# Reading a minibinder's interface with YbgC

The starting design is an 87-residue minibinder that lays its fourth strand along a strand of its target, the acyl-CoA thioester hydrolase YbgC from Bacillota. Its second helix rests against a target helix. All structures and outcomes here are computed, and none has been checked by experiment.

Target sequence: MITIREKVRFVETDMMGVVHHSNYFRWFEMGRVEFLRQAGVLLLDLMADGILFPITDVSCQYRASAKFDDSILIEATLAELSKAKMIFTFRILREKDGALLATGRTQNVFADTQGKVIRLPEPYYGKLMIGLSRE

Starting design: GVRETAARIISRNLPEARVRLPNGDTITMKFRRNPDGSFEFLIERDRADTDAALDVRMRFSLGPGLGPPFSDRYILEILEIALAQVR

Co-folded model of the target and the binder:
């Protein structure tokens, strides 16, 4: 699991100061990318090797709204990994009170630049396996 | 198209609609408003090309919290962003 701390900016809110729910998808992506980076799986290296990971499944449960100037925690966990796919789970929390704002789940498949499913080669697979959640 | 179908299922509160894309893929959209003011979407894209990425499925559940019920326009905006991720 990795955690990112972000501050809600005014531009991310509607005229009532409430975060547009579309930002939660961006926060999930930020958590996923940071997880990969901390595991030593760099997007530039994947791109250089012609490896893409399009999303094939997303679920999101919105619990409560974030507002302008909230600090949030983005928790991303690699829940499942195979050579064909990876599944992340997410929690979005308000820092000051620990309130759960949203949960999420994404599935990525590994694909080439033509969109064909591939098996994730080493060293990427081995690096991600180290970060795999045991629960 | 896909956007017009999505707008129709939201405005008419239809439970389901399907759209066949020119490339042969099928998008199925299921929509429900709940009595507590929340709404749910399930979006499935069935790929025609079996060598492409796996079928895509998206599920959303969104409640209004303490605010007013979501407008049809706001719901459509969220759905359009989700549909862009299916493409």
């Amino acid at each position: 699991m990795i955690t990112i701390r972000e501050k809600v900016r005014f531009v991310e809110t509607d005229m009532m100061g409430v975060v547009h729910h579309s930002n939660y998808f961006r926060w999930f992506e930020m958590g996923r990318v940071e997880f990969l980076r901390q595991a030593g799986v760099l997007l530039l290296d994947l791109m250089a090797d012609g490896i893409l990971f399009p999303i094939t499944d997303v679920s999101c449960q919105y619990r409560a709204s974030a507002k302008f100037d909230d600090s949030i925690l983005i928790e991303a966990t690699l829940a499942e990994l195979s050579k064909a796919k990876m599944i992340f789970t997410f929690r979005i929390l308000r820092e000051k009170d620990g309130a759960l704002l949203a949960t999420g789940r994404t599935q990525n498949v590994f694909a080439d630049t033509q969109g064909k499913v591939i098996r994730l080669p080493e060293p990427y697979y081995g690096k991600l396996m180290i970060g795999l959640s045991r629960e | 198209g896909v956007r017009e179908t999505a707008a129709r299922i939201i405005s008419r509160n239809l439970p389901e609609a399907r759209v066949r894309l020119p490339n042969g893929d099928t998008i199925t959209m299921k929509f429900r408003r709940n009595p507590d003011g929340s709404f749910e979407f399930l979006i499935e894209r069935d790929r025609a090309d079996t060598d492409a990425a796996l079928d895509v499925r998206m599920r959303f559940s969104l409640g209004p919290g303490l605010g007013p019920p979501f407008s049809d326009r706001y719901i459509l905006e969220i759905l359009e962003i989700a549909l862009a991720q299916v493409r």

Binder Arg57 and Arg59 form backbone hydrogen bonds with target Thr56 and Val58. Binder Phe60 meets target Phe25, while binder Tyr74 and Ile78 lie against target His21. Each mutant alters the baseline, meaning the best binder so far.

## The paired strands and neighbouring helices

Problem: Arginine 57 to leucine and arginine 59 to serine replace residues backbone-bonded to target Thr56 and Val58. What follows?

Solution: The mutant ranks worse and has no reliable bound structure. The arginines may support strand pairing, though their roles cannot be separated here.

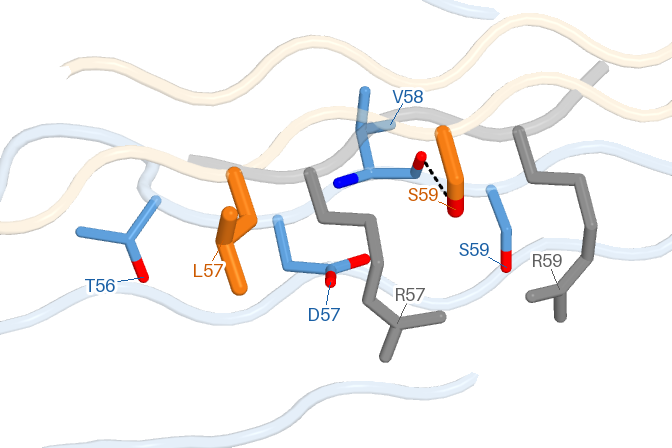
Arginine 57 to leucine and arginine 59 to serine near target Thr56 to Ser59, with old side chains gray, new ones orange and target residues blue. Only one of the repeated predictions is pictured each time, with dashes for its possible hydrogen bonds; a bond that most other predictions lack is treated as absent in the text.

Problem: Binder Tyr74 hydrogen-bonds to target His21, and binder Ile78 leans on the same residue. What do tyrosine 74 to glutamate and isoleucine 78 to histidine do?

Solution: Computed binding goes up greatly, making this the baseline. Binder Glu74 only grazes target His21, but binder His78 nestles against target Phe25 and Tyr62, hydrogen-bonding to the latter. A polar ring plausibly suits these aromatic neighbours, although either change could contribute.

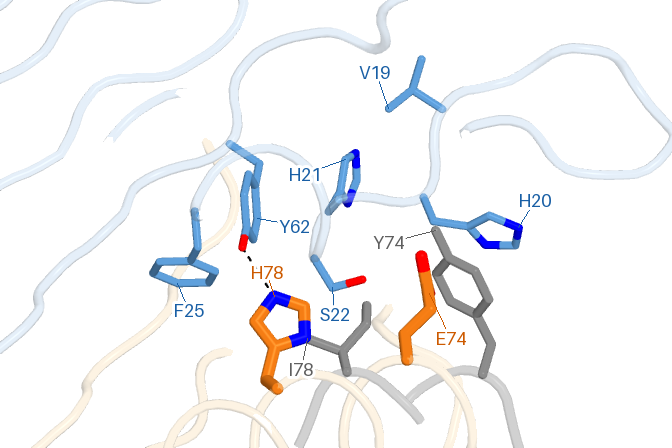
Tyrosine 74 to glutamate and isoleucine 78 to histidine near target His21, Phe25 and Tyr62.

Problem: Binder Arg59 now forms a salt bridge with target Asp57 and touches target Ser59. How does arginine 59 to threonine fare?

Solution: It is predicted to impair binding. The backbone bonds to target Val58 and Cys60 survive, but the other two contacts vanish, probably because threonine lacks arginine's reach and charge.

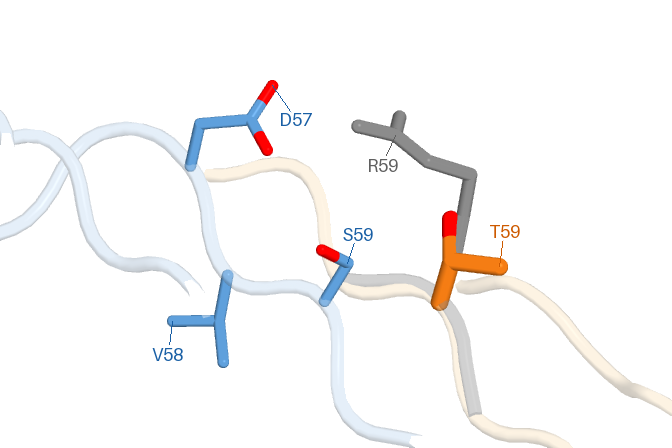
Arginine 59 to threonine beside target Asp57, Val58 and Ser59.

## The loop and the aromatic patch

Problem: Binder Ala17 has no lasting target contact, while binder Leu66 meets target Arg63. What about alanine 17 to methionine with leucine 66 to alanine?

Solution: The predicted effect is negative. Binder Met17 finds no steady partner, and Ala66 still meets target Arg63. The smaller loop residue may bury less surface, but the contacts leave the cause open.

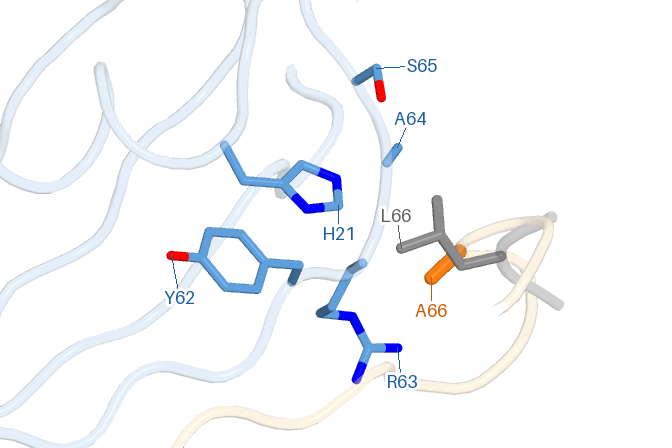
Leucine 66 to alanine near target Tyr62, Arg63 and Ala64.

Problem: Leucine 66 to proline alters that same loop contact, and histidine 78 to tyrosine replaces the ring against target Phe25 and Tyr62. What happens?

Solution: The mutant ranks far worse and cannot be placed reliably on the target. Proline may distort the loop, or tyrosine may crowd the aromatic patch.

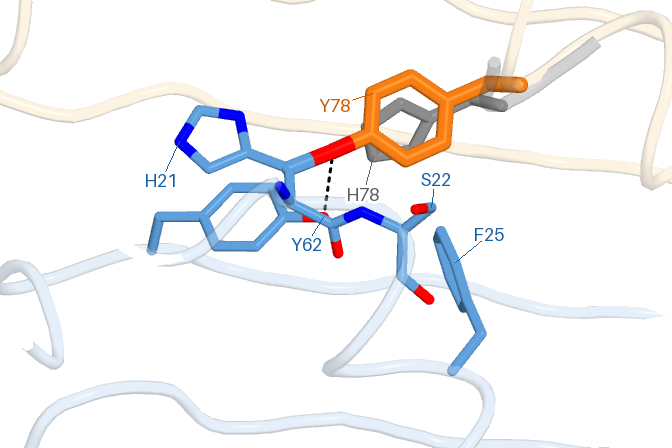
Histidine 78 to tyrosine near target His21, Phe25 and Tyr62.

## Side chains along the fourth strand

Problem: Binder Leu62 only brushes target Gln61 and Tyr62. Does leucine 62 to lysine matter?

Solution: The change is expected to help and joins the baseline. Lysine makes equally little contact, while binder Glu74 settles against target His21. A charged side chain may suit this marginal position better than a greasy one, but no direct interaction explains the gain.

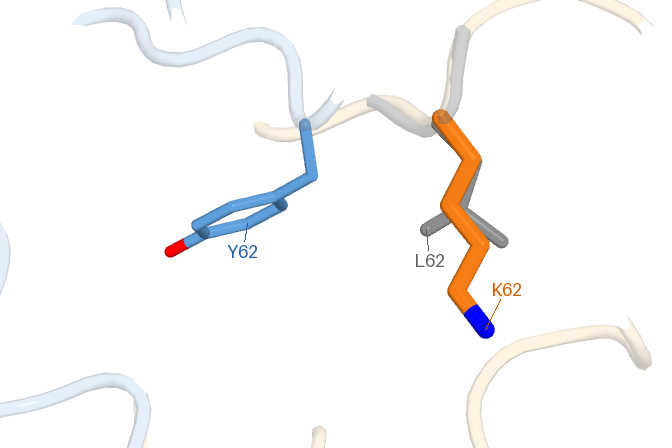
Leucine 62 to lysine beside target Tyr62.

Problem: Binder Met58 rests on target Val58, and binder Lys62 skims target Gln61 and Tyr62. What comes of methionine 58 to leucine with lysine 62 to glutamine?

Solution: Computed binding goes down sharply. Binder Leu58 hardly reaches target Val58, and the glutamine stays peripheral. Leucine's shorter, branched shape may fit poorly, though the lost charge could also count.

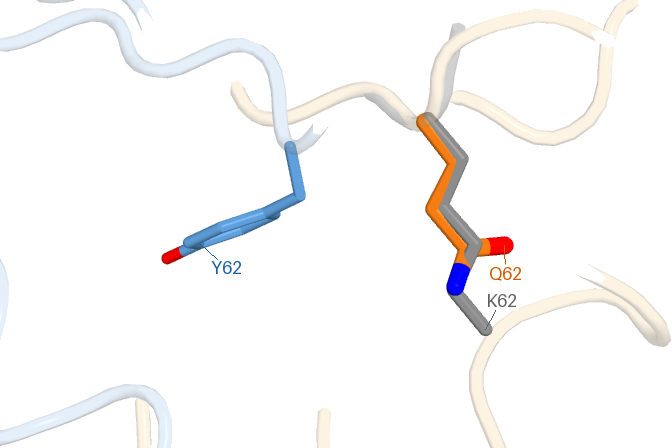
Lysine 62 to glutamine beside target Tyr62.

Problem: What if methionine 58 to arginine, at the contact with target Val58, is the only change?

Solution: It is expected to hurt badly, and no dependable bound arrangement emerges. A long, charged side chain is probably a poor partner for the nonpolar valine.

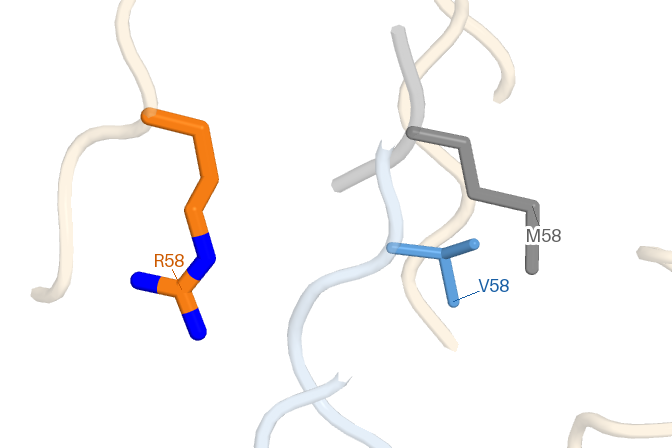
Methionine 58 to arginine near target Val58, overlaid on the baseline's pose.

Problem: Binder Gly63 shares a backbone bond with target Tyr62, and binder His78 touches target His21, Phe25 and Tyr62. How do glycine 63 to aspartate and histidine 78 to serine compare?

Solution: Together they rank worse. Binder Asp63 adds a hydrogen bond to target Gln61 and a salt bridge with target Arg63, but the serine holds no steady contact. Losing the ring seems to outweigh these polar gains.

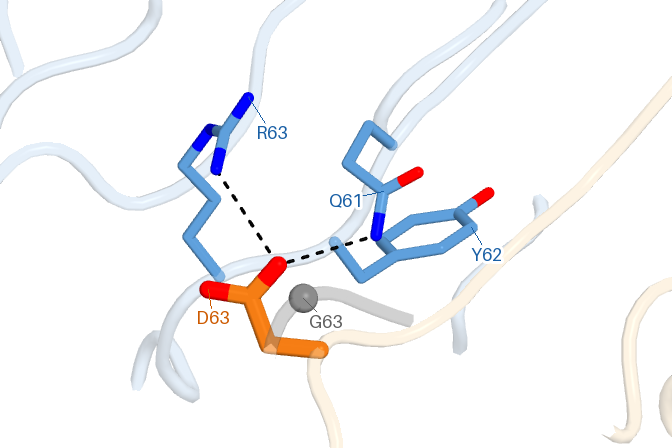
Glycine 63 to aspartate near target Gln61, Tyr62 and Arg63.

Problem: Binder Ile9, in the first helix, has no stable target contact, and binder Lys62 grazes target Gln61 and Tyr62. What do isoleucine 9 to lysine and lysine 62 to glutamine bring?

Solution: The pair is predicted to impair binding. Neither position gains a partner, and binder Leu66 leaves target Ala64. The cause is unclear and may involve the binder's own fold.

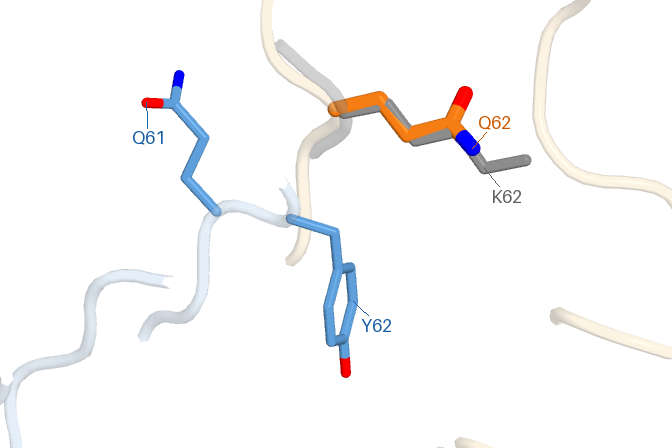
Lysine 62 to glutamine near target Gln61 and Tyr62.

## Across the strand and second helix

Problem: Binder Arg57 pairs with the backbone of target Thr56 and Val58, while binder Glu77 brushes target His20 and His21. Where do arginine 57 to glutamine and glutamate 77 to tyrosine lead?

Solution: Computed binding goes down. The backbone pairing persists, binder Tyr77 scarcely reaches target Ser22, and binder Glu74 loses target His21. A looser fit between the helices may contribute.

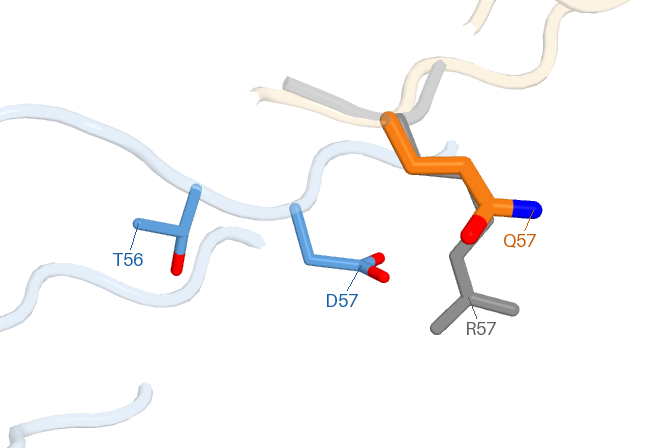
Arginine 57 to glutamine beside target Thr56 and Asp57.

Problem: Binder Phe60 lies against target Phe25 and Cys60, with binder Lys62 skimming target Gln61 and Tyr62. What is the effect of phenylalanine 60 to glutamine plus lysine 62 to arginine?

Solution: The predicted effect is strongly negative. Binder Gln60 adds hydrogen bonds to target Cys60 and Tyr62, and the new arginine stays peripheral, but binder Arg59 loses its salt bridge with target Asp57. Burying a polar amide may cost more than its new bonds repay.

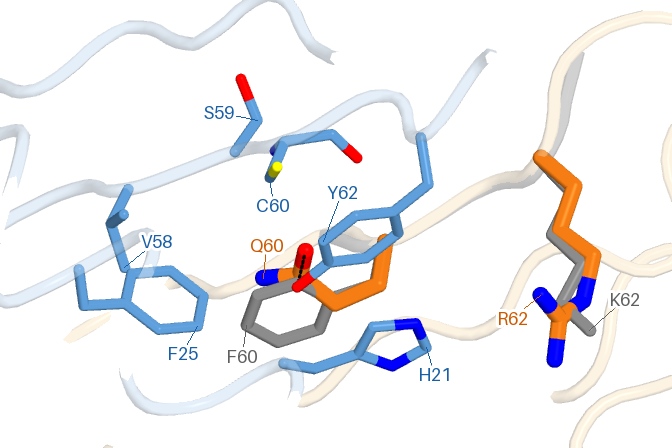
Phenylalanine 60 to glutamine and lysine 62 to arginine near target Phe25, Cys60 and Tyr62.

Problem: Binder Ser61 makes backbone bonds with target Cys60 and Tyr62, and binder Glu74 touches target His21. How does serine 61 to asparagine with glutamate 74 to aspartate rank?

Solution: It ranks far worse. Binder Asn61 keeps those bonds and adds contact with target Gln61, but the aspartate has no steady partner. It may simply be too short, though asparagine could share the blame.

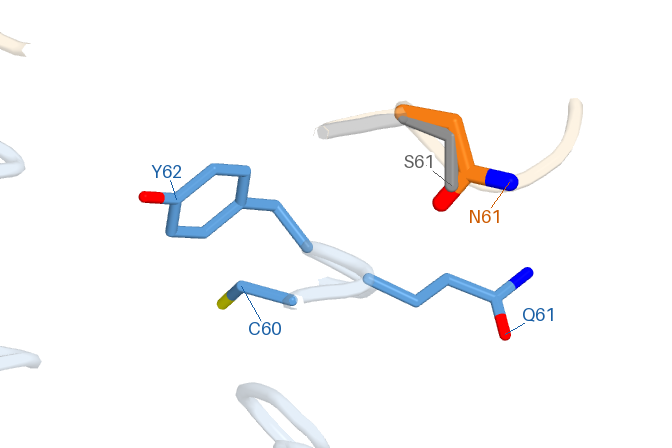
Serine 61 to asparagine near target Cys60, Gln61 and Tyr62.

Problem: Binder Met58 contacts target Val58, and binder Ile81 covers target Ser22 and Phe25. What results from methionine 58 to glutamate and isoleucine 81 to tyrosine?

Solution: The combination is expected to hurt. Binder Glu58 still meets target Val58, while the tyrosine touches target Phe25 and Val58 but not Ser22. Charge beside a nonpolar surface, or extra bulk on the helix, could be responsible.

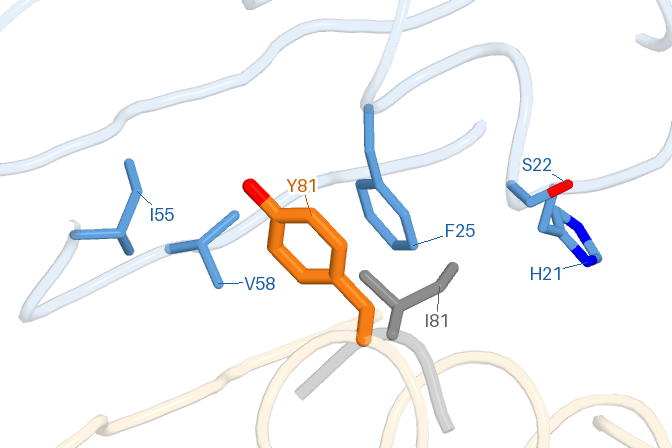
Isoleucine 81 to tyrosine near target Ser22, Phe25 and Val58.

## Around the target's aromatic rings

Problem: Binder Phe60 touches target Phe25 and Cys60, and binder Gly63 bonds to the backbone of target Tyr62. What about phenylalanine 60 to valine with glycine 63 to alanine?

Solution: This mutant is predicted to improve binding and becomes the baseline. Binder Val60 meets target Tyr62, binder Ala63 keeps the backbone bond and adds contact with target Arg63, and binder Met58 now reaches target Phe25. Valine favors strands and may make room for the methionine, but neither change is tested alone.

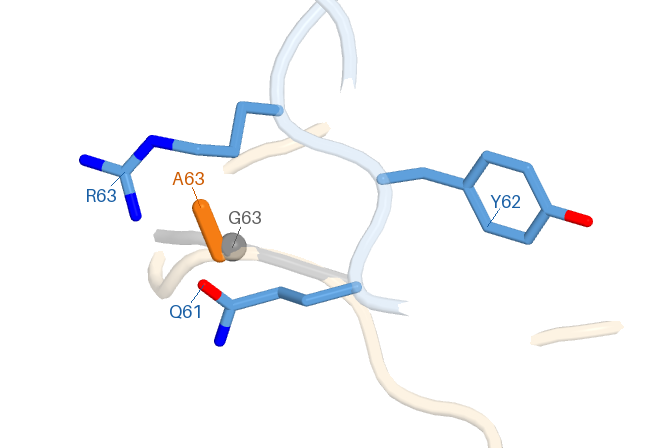
Glycine 63 to alanine near target Gln61, Tyr62 and Arg63.

Problem: With binder Met58 spanning target Phe25 and Val58, what does methionine 58 to tryptophan do?

Solution: Computed binding is about the same, so methionine stays. Tryptophan touches both partners too, suggesting that the site tolerates more nonpolar bulk without rewarding it.

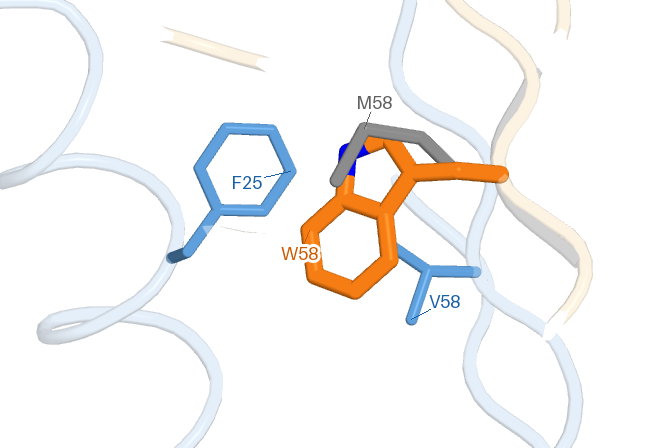
Methionine 58 to tryptophan beside target Phe25 and Val58.

Problem: Binder Lys62 grazes target Gln61 and Tyr62, and binder Phe70 rests on that tyrosine. How do lysine 62 to arginine and phenylalanine 70 to isoleucine fare?

Solution: The mutant ranks worse. Both new side chains touch target Tyr62, and the isoleucine also reaches target His21. However, binder Leu66 loses target Ala64, and the hydrogen bonding to target His21 shifts from binder Glu77 to Glu74. These mixed shifts offer no clear explanation.

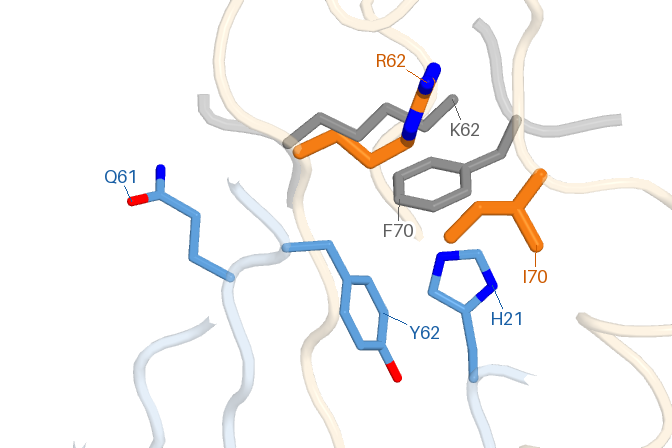
Lysine 62 to arginine and phenylalanine 70 to isoleucine near target His21, Gln61 and Tyr62.

## The whole interface

The best design carries phenylalanine 60 to valine, leucine 62 to lysine, glycine 63 to alanine, tyrosine 74 to glutamate and isoleucine 78 to histidine. It ranks far better than the start, and its interface is predicted with confidence.

Best design: GVRETAARIISRNLPEARVRLPNGDTITMKFRRNPDGSFEFLIERDRADTDAALDVRMRVSKAPGLGPPFSDREILEHLEIALAQVR

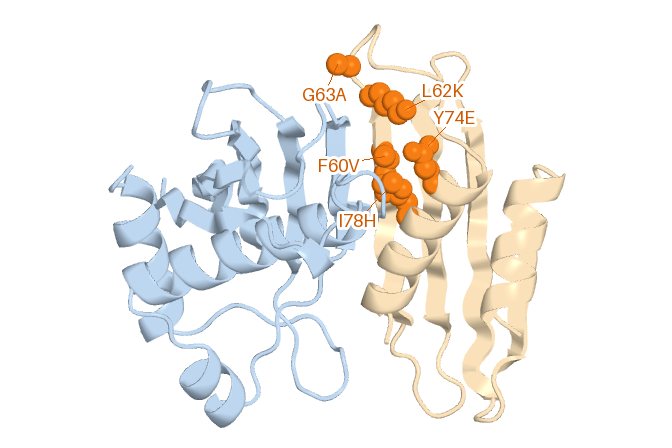
The whole complex, with the target pale blue, the binder pale orange and side chains that differ from the start as orange spheres.

The predictions favor a binder whose positions 57, 59, 61 and 63 pair with the target backbone between Thr56 and Tyr62. Side chains still matter along this stretch: arginine outranks threonine at binder position 59, and lysine outranks leucine at the peripheral position 62. Binder position 58 does best with a large nonpolar residue, methionine or tryptophan, against target Phe25 and Val58. Binder Val60 and Ala63 are favored as a pair.

On the binder's helix, the favored arrangement has His78 against target His21, Phe25 and Tyr62, Glu74 and Glu77 reaching target His21, and Ile81 covering target Ser22 and Phe25. In the loop, the binder's nonpolar Leu66 and Phe70 both lie against target Tyr62.

The predictions argue against arginine at binder position 58. Less certainly, since these changes come in pairs, they disfavor leucine or glutamate at 58, glutamine at 60, aspartate at 74, and serine or tyrosine at 78. They also caution against giving up snug packing merely to add hydrogen bonds.